Mutating a minibinder against an Acidithiobacillus DNA topoisomerase

The binder covered a mostly helical surface of the Acidithiobacillus DNA topoisomerase, where nonpolar side chains lie among charged ones beside a short loop. All structures and binding effects described here are predictions, and none was measured.

Target sequence, possibly a single domain: MGNLLIVESPKKASHIRHMLGDGWNVKATLGHIRDLPLTGEAAYIRPPDFAMRYEILDTKHKDIVSGLRAAASSADTVFIATDPDREGEGIAWHVCQVLKIKPGEAKRVSYQEVTESAIRKALAKPRPVNMRLVAAQEARRALDRMVGWEVSPILSRAIGAKASAGRVQSPALRLIVERERAIKSFK

Starting binder, 64 residues: MIFELDVEYKGKEKEIYVDLSSLFERLEELMEKRGYISSDILKEFYEEKKEELKEAIQEQLKKF

The binder's first helix lay across target Ala135 to Asp144, with target Arg86 alongside. Its second helix reached target Phe50, Met146 and Ile154, and its first strand formed backbone hydrogen bonds along target Lys162 to Val168. Each variant was made from the best design so far, the incumbent, and compared with it. All mutations were in the binder.

1. Met1Leu + Glu28Met ranked far worse than the starting design. Met1 had rested against target Arg140 and Arg167, while Glu28, in the first helix, had formed salt bridges with target Arg86 and Arg140. The variant could not be placed reliably on the target. Removing a negative charge between two arginines is a plausible cause, although Leu1 may have contributed.

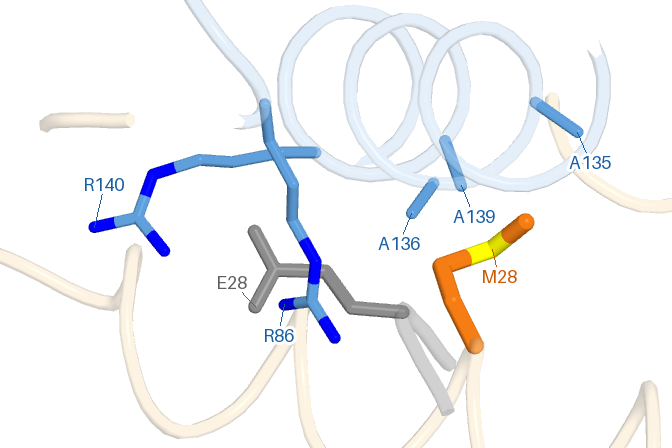
Glu28Met laid onto the earlier pose near target Arg86 and Arg140, with the old side chain gray, the new one orange and target residues blue. Here and below, any dashes link polar atoms that lie close in one sampled model; only those that persist from model to model count as bonds in the text.

2. Leu5Lys + Gln58Ala lowered predicted affinity. In the first strand, Leu5 had lain against target Val151 and Ala165. Lys5 met target Leu155, Ala165 and Gln169 in a shifted pose, and binder Ile2 lost its backbone hydrogen bond to target Val168. Position 58 made no lasting contact in either form, so the likelier problem was a charge on a nonpolar patch.

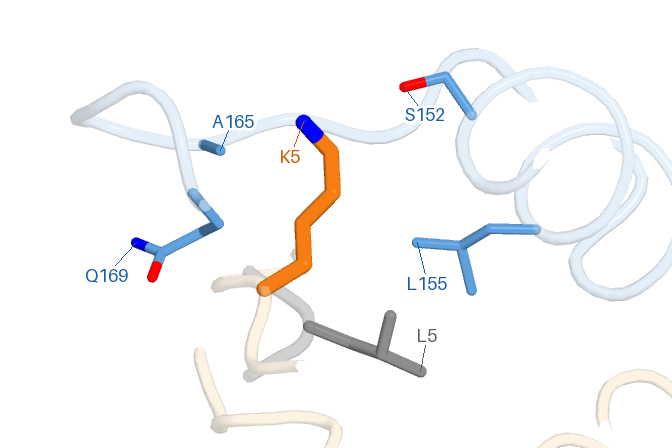
Leu5Lys near target Leu155, Ala165 and Gln169, with the old binder laid onto the new pose.

3. Glu8Gln + Arg34Lys scored far below the incumbent. Glu8, in the first strand, had shared a backbone hydrogen bond with target Lys162, and Arg34, in the first helix, had only grazed target Arg132. No dependable pose emerged. Glutamine can make the same backbone bond, so the old contacts did not explain the loss.

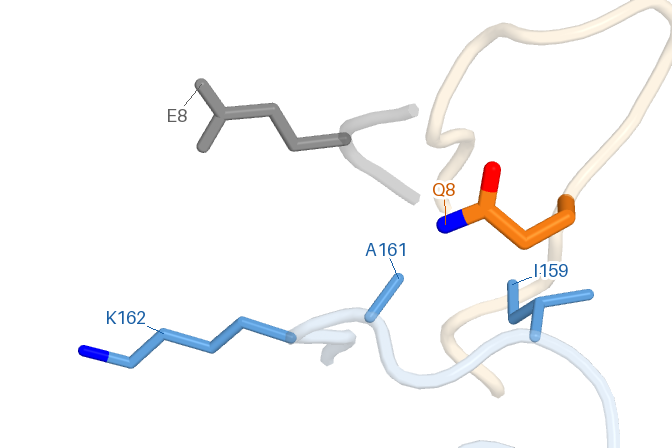
Glu8Gln laid onto the earlier pose beside target Ile159, Ala161 and Lys162.

4. Phe3Tyr + Lys54Glu ranked better and became the incumbent. Tyr3, in the first strand, kept phenylalanine's contact with target Val147, reached target Arg167 and hydrogen-bonded to target Asp144. In the second helix, Glu54 stayed against target Ile154 and added a salt bridge with target Arg157. Each mutation supplied a polar partner while preserving a nonpolar contact, and either could account for the gain.

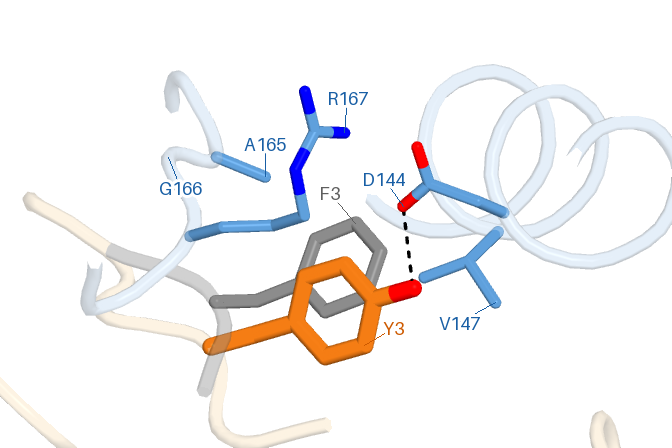
Phe3Tyr among target Asp144, Val147 and Arg167.

5. Leu27Ile + Ser39Ala left predicted affinity about the same, and the incumbent stayed. Ile27, in the first helix, held on to target Ala139 but lost target Leu143. Ala39, in the second helix, only brushed target Asp49 and Phe50, where serine had sat more closely. New contacts elsewhere, including binder Lys49 with target Met146, may have offset these losses and those of the strand's backbone bonds.

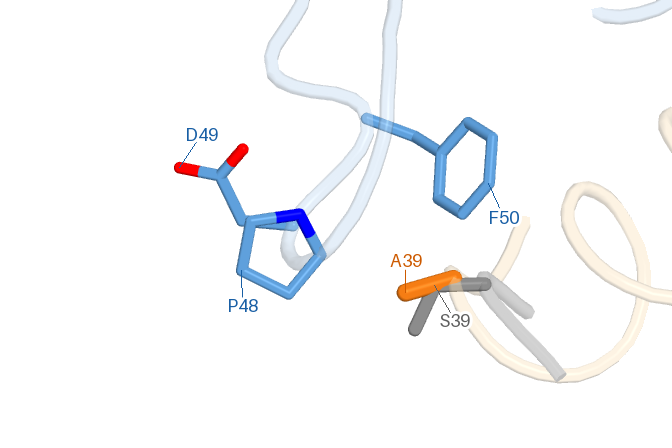
Ser39Ala beside target Pro48, Asp49 and Phe50.

6. Glu8Phe + Asp40Glu had a strongly negative predicted effect. Glu8 had been at the fringe of the interface, and the phenylalanine ring found only a glancing contact with target Lys162. Position 40, in the second helix, had no consistent partner before or after. Farther away, binder Glu28 and Glu32 lost their salt bridges to target Arg86, which may have mattered, though the local contacts did not show why it happened.

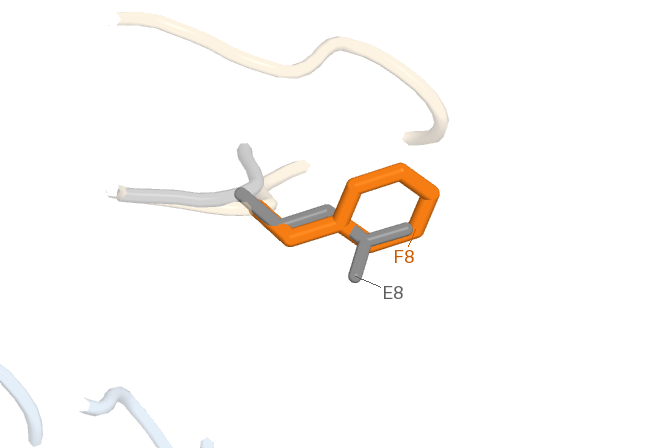
Glu8Phe, with no target residue close enough to be drawn.

7. Leu23Ile + Tyr46Met was expected to hurt binding greatly. In the first helix, Ile23 scarcely reached target Leu143, which leucine had covered. In the second, Met46 lay against target Leu143, Met146 and Glu150 but could not reproduce tyrosine's hydrogen bond to that glutamate. Isoleucine branches near the backbone and methionine lacks a ring, so either change in shape could have loosened the fit.

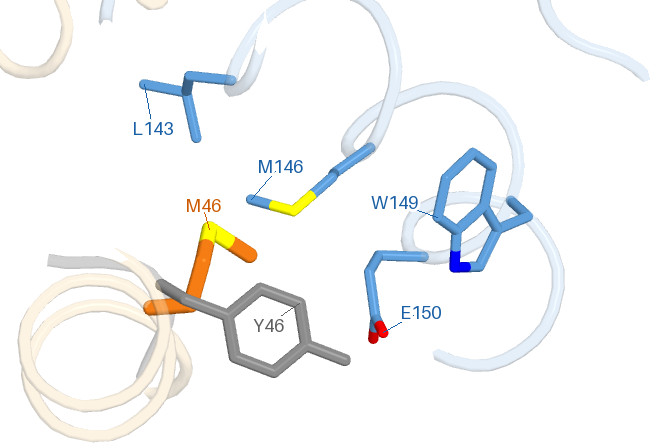
Tyr46Met among target Leu143, Met146 and Glu150.

8. Glu4Asp + Glu54Asp ranked far worse. Both mutations kept the charge and shortened the side chain by one carbon. Asp4, in the first strand, touched target Val168 but lacked the backbone bond to target Gly166. Asp54 retained the salt bridge with target Arg157 but lost target Ile154, and the binder's bridges to target Arg86 also disappeared. Preserving charge was evidently not enough.

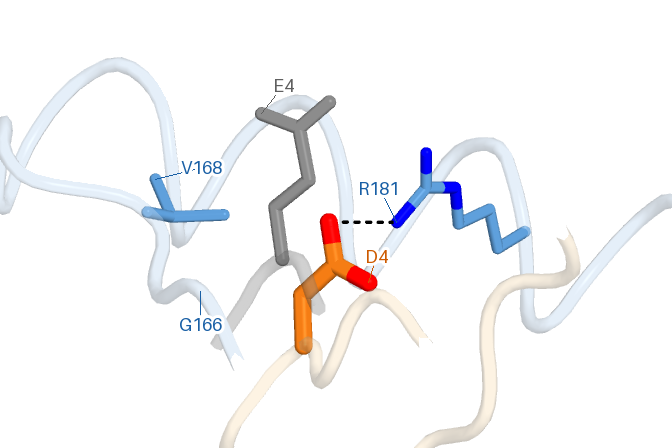
Glu4Asp near target Gly166, Val168 and Arg181.

9. Glu4Lys + Arg34Lys scored above the incumbent and replaced it. Lys4 gave up the backbone bond to target Gly166 and found no regular partner, while Lys34 skimmed target Arg132 as arginine had. Binder Ile37 gained contact with target Ala135, and binder Lys49 with target Met146, but binder Tyr46 lost its hydrogen bond to target Glu150. These changes offered no clear explanation for the gain. They did show that both hydrogen bonds were dispensable here, and the tolerance of Lys34 cast suspicion on Gln8 in variant 3.

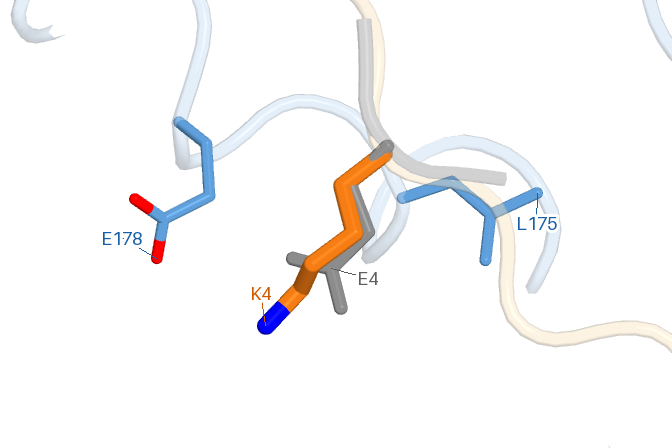
Glu4Lys near target Leu175 and Glu178, with the old binder laid onto the new pose.

10. With Glu8Phe + Leu53Phe, predicted affinity was much lower. Leu53, in the second helix, had fitted against target Glu150, Val151 and Ile154. In a shifted pose, Phe53 met target Leu143 and Val147 instead, and Phe8 made only faint contacts around target Val168. Binder Glu28 and Glu32 lost their bridges to the target arginines. The ring at 53 may have been too bulky, but Phe8 had already accompanied a large loss.

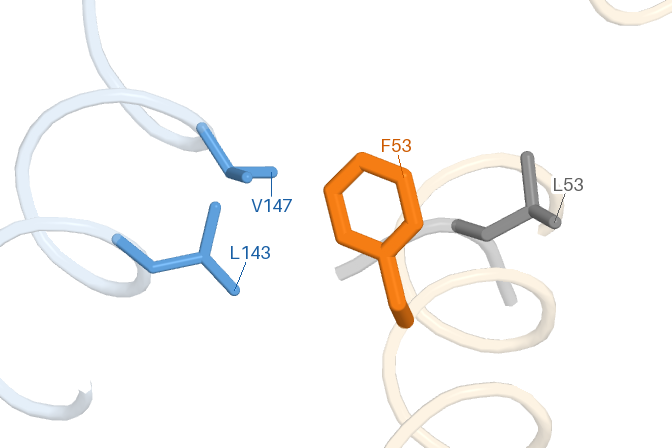
Leu53Phe near target Leu143 and Val147, with the old binder laid onto the new pose.

11. Met31Ala + Ser38Val fell far below the incumbent in the ranking. Met31, in the first helix, had spanned target Ala135 and Ala139, whereas alanine reached only Ala135. In the loop between the helices, Val38 engaged target Ala135, Glu138 and Ala139, which serine had not, and binder Ile37 lost those same partners. The valine seemed to displace an existing contact rather than add one.

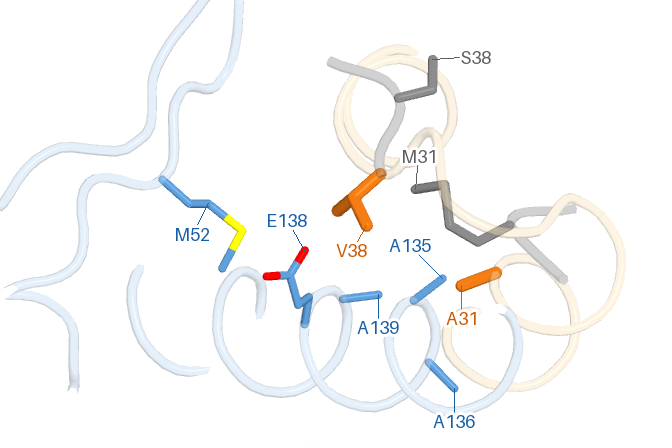
Met31Ala + Ser38Val beside target Ala135, Glu138 and Ala139.

12. The predicted effect of Tyr36Leu + Tyr46Lys was strongly negative. Tyr36, in the loop, had been marginally in touch with target Ala135, while Tyr46 had nestled against target Pro47, Phe50 and Met146. The variant's position on the target was too uncertain to interpret. Together with variant 7, this suggested that the site suits an aromatic ring better than a flexible chain, although neither variant changed position 46 alone.

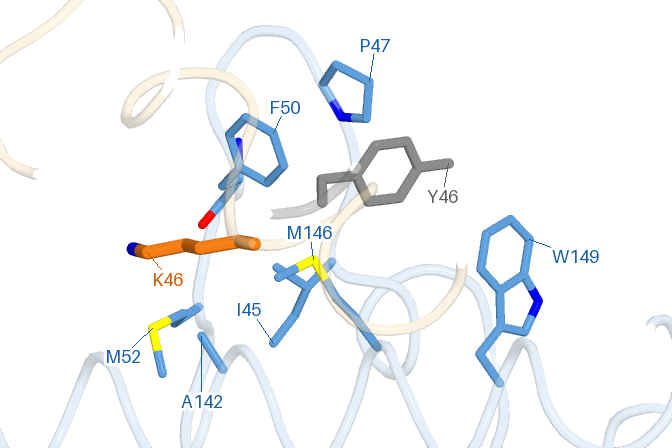
Tyr46Lys laid onto the earlier pose near target Pro47, Phe50 and Met146.

13. Met31Ala + Ile41Ala ranked worse. Ala31 again fell short of target Ala139, and binder Ile37 lost target Ala135. Position 41, in the second helix, had no persistent target contact in either form, though it could have supported the binder's fold. Small target alanines probably need a long side chain to reach them, which would fit both variants carrying Ala31.

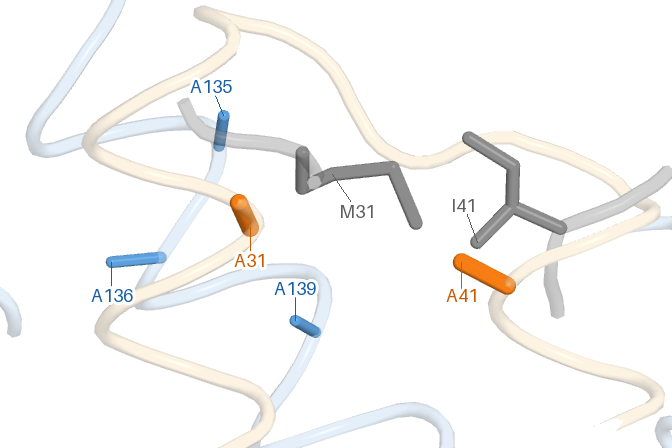
Met31Ala + Ile41Ala, with target Ala135, Ala136 and Ala139.

14. Leu23Phe + Tyr36Trp scored far below the incumbent. Phe23 kept leucine's contact with target Leu143, but Trp36 reached target Gln97 and Pro103, outside the earlier site. The pose moved, separating binder Phe24 from target Leu143 and Asp144 and breaking the bridge from binder Glu28 to target Arg86. Either larger side chain might have unseated the first helix.

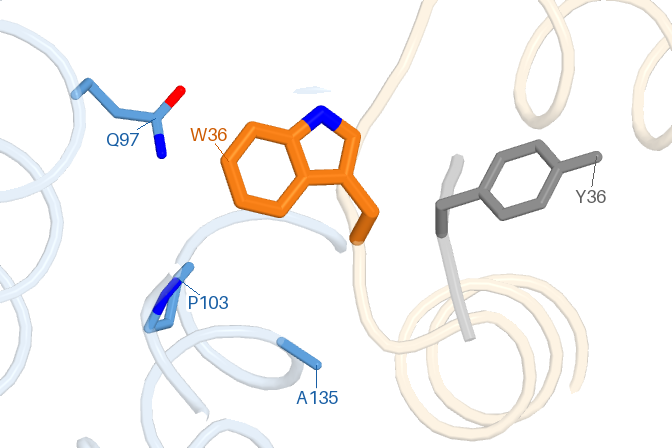
Tyr36Trp with target Gln97, Pro103 and Ala135.

15. Glu8Phe + Ile57Leu was expected to hurt substantially. Phe8 formed a backbone hydrogen bond with target Lys162, but Leu57, in the second helix, touched only target Ile154, where isoleucine had also met target Leu155. The binder shifted, and its Glu32 lost target Arg86 and Leu133. Every variant with Phe8 had fared much worse, so Leu57 could not be blamed with confidence.

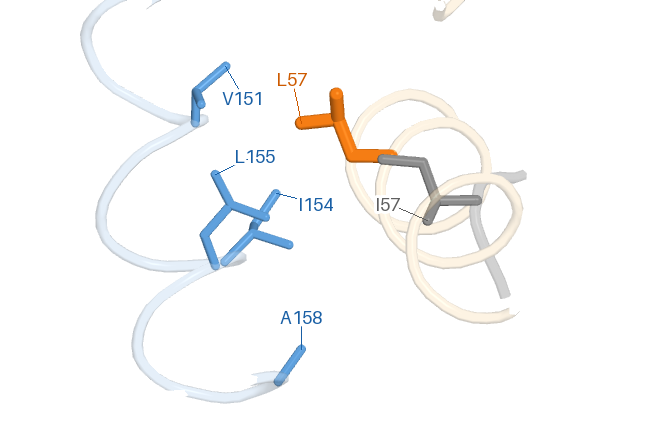
Ile57Leu near target Val151, Ile154 and Leu155.

The best design was variant 9, carrying Phe3Tyr + Glu4Lys + Arg34Lys + Lys54Glu. It ranked far better than the start, and its interface was predicted with confidence. Binder Tyr3 still hydrogen-bonded to target Asp144, but the bridge from binder Glu54 to target Arg157 was no longer seen.

Final binder: MIYKLDVEYKGKEKEIYVDLSSLFERLEELMEKKGYISSDILKEFYEEKKEELEEAIQEQLKKF

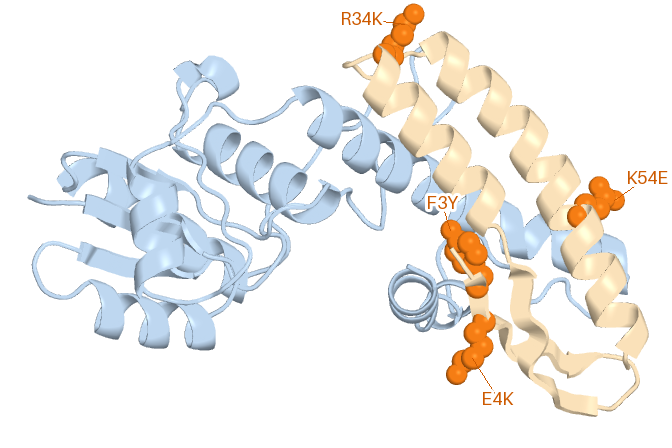
The final complex, with the target pale blue, the binder pale orange and side chains that differ from the start shown as orange spheres.

Because mutations came in pairs, the preferences at single positions remain inferences. The predictions favor acidic side chains at binder positions 28 and 32, facing target Arg86 and, for Glu28, Arg140. Lost bridges to Arg86 recurred among the poorest variants. Next to this charged anchor, they favor nonpolar cover for the target's Ala135 to Val147 stretch, supplied by binder Leu23, Phe24, Leu27, Met31 and Ile37.

Along target Val151 to Leu155, the predictions favor aliphatic binder residues such as Leu5, Leu53 and Ile57, with Glu54 beside them. Tyrosine appears to suit binder position 3, where it can hydrogen-bond to target Asp144, and position 46, against target Pro47, Phe50 and Met146. Binder positions 4 and 34 accept lysine. The changes to avoid, on this evidence, are neutralizing Glu28, putting a charge at 5, replacing Glu8 or Tyr46, shortening Met31, and adding bulk at 23, 36, 38 or 53.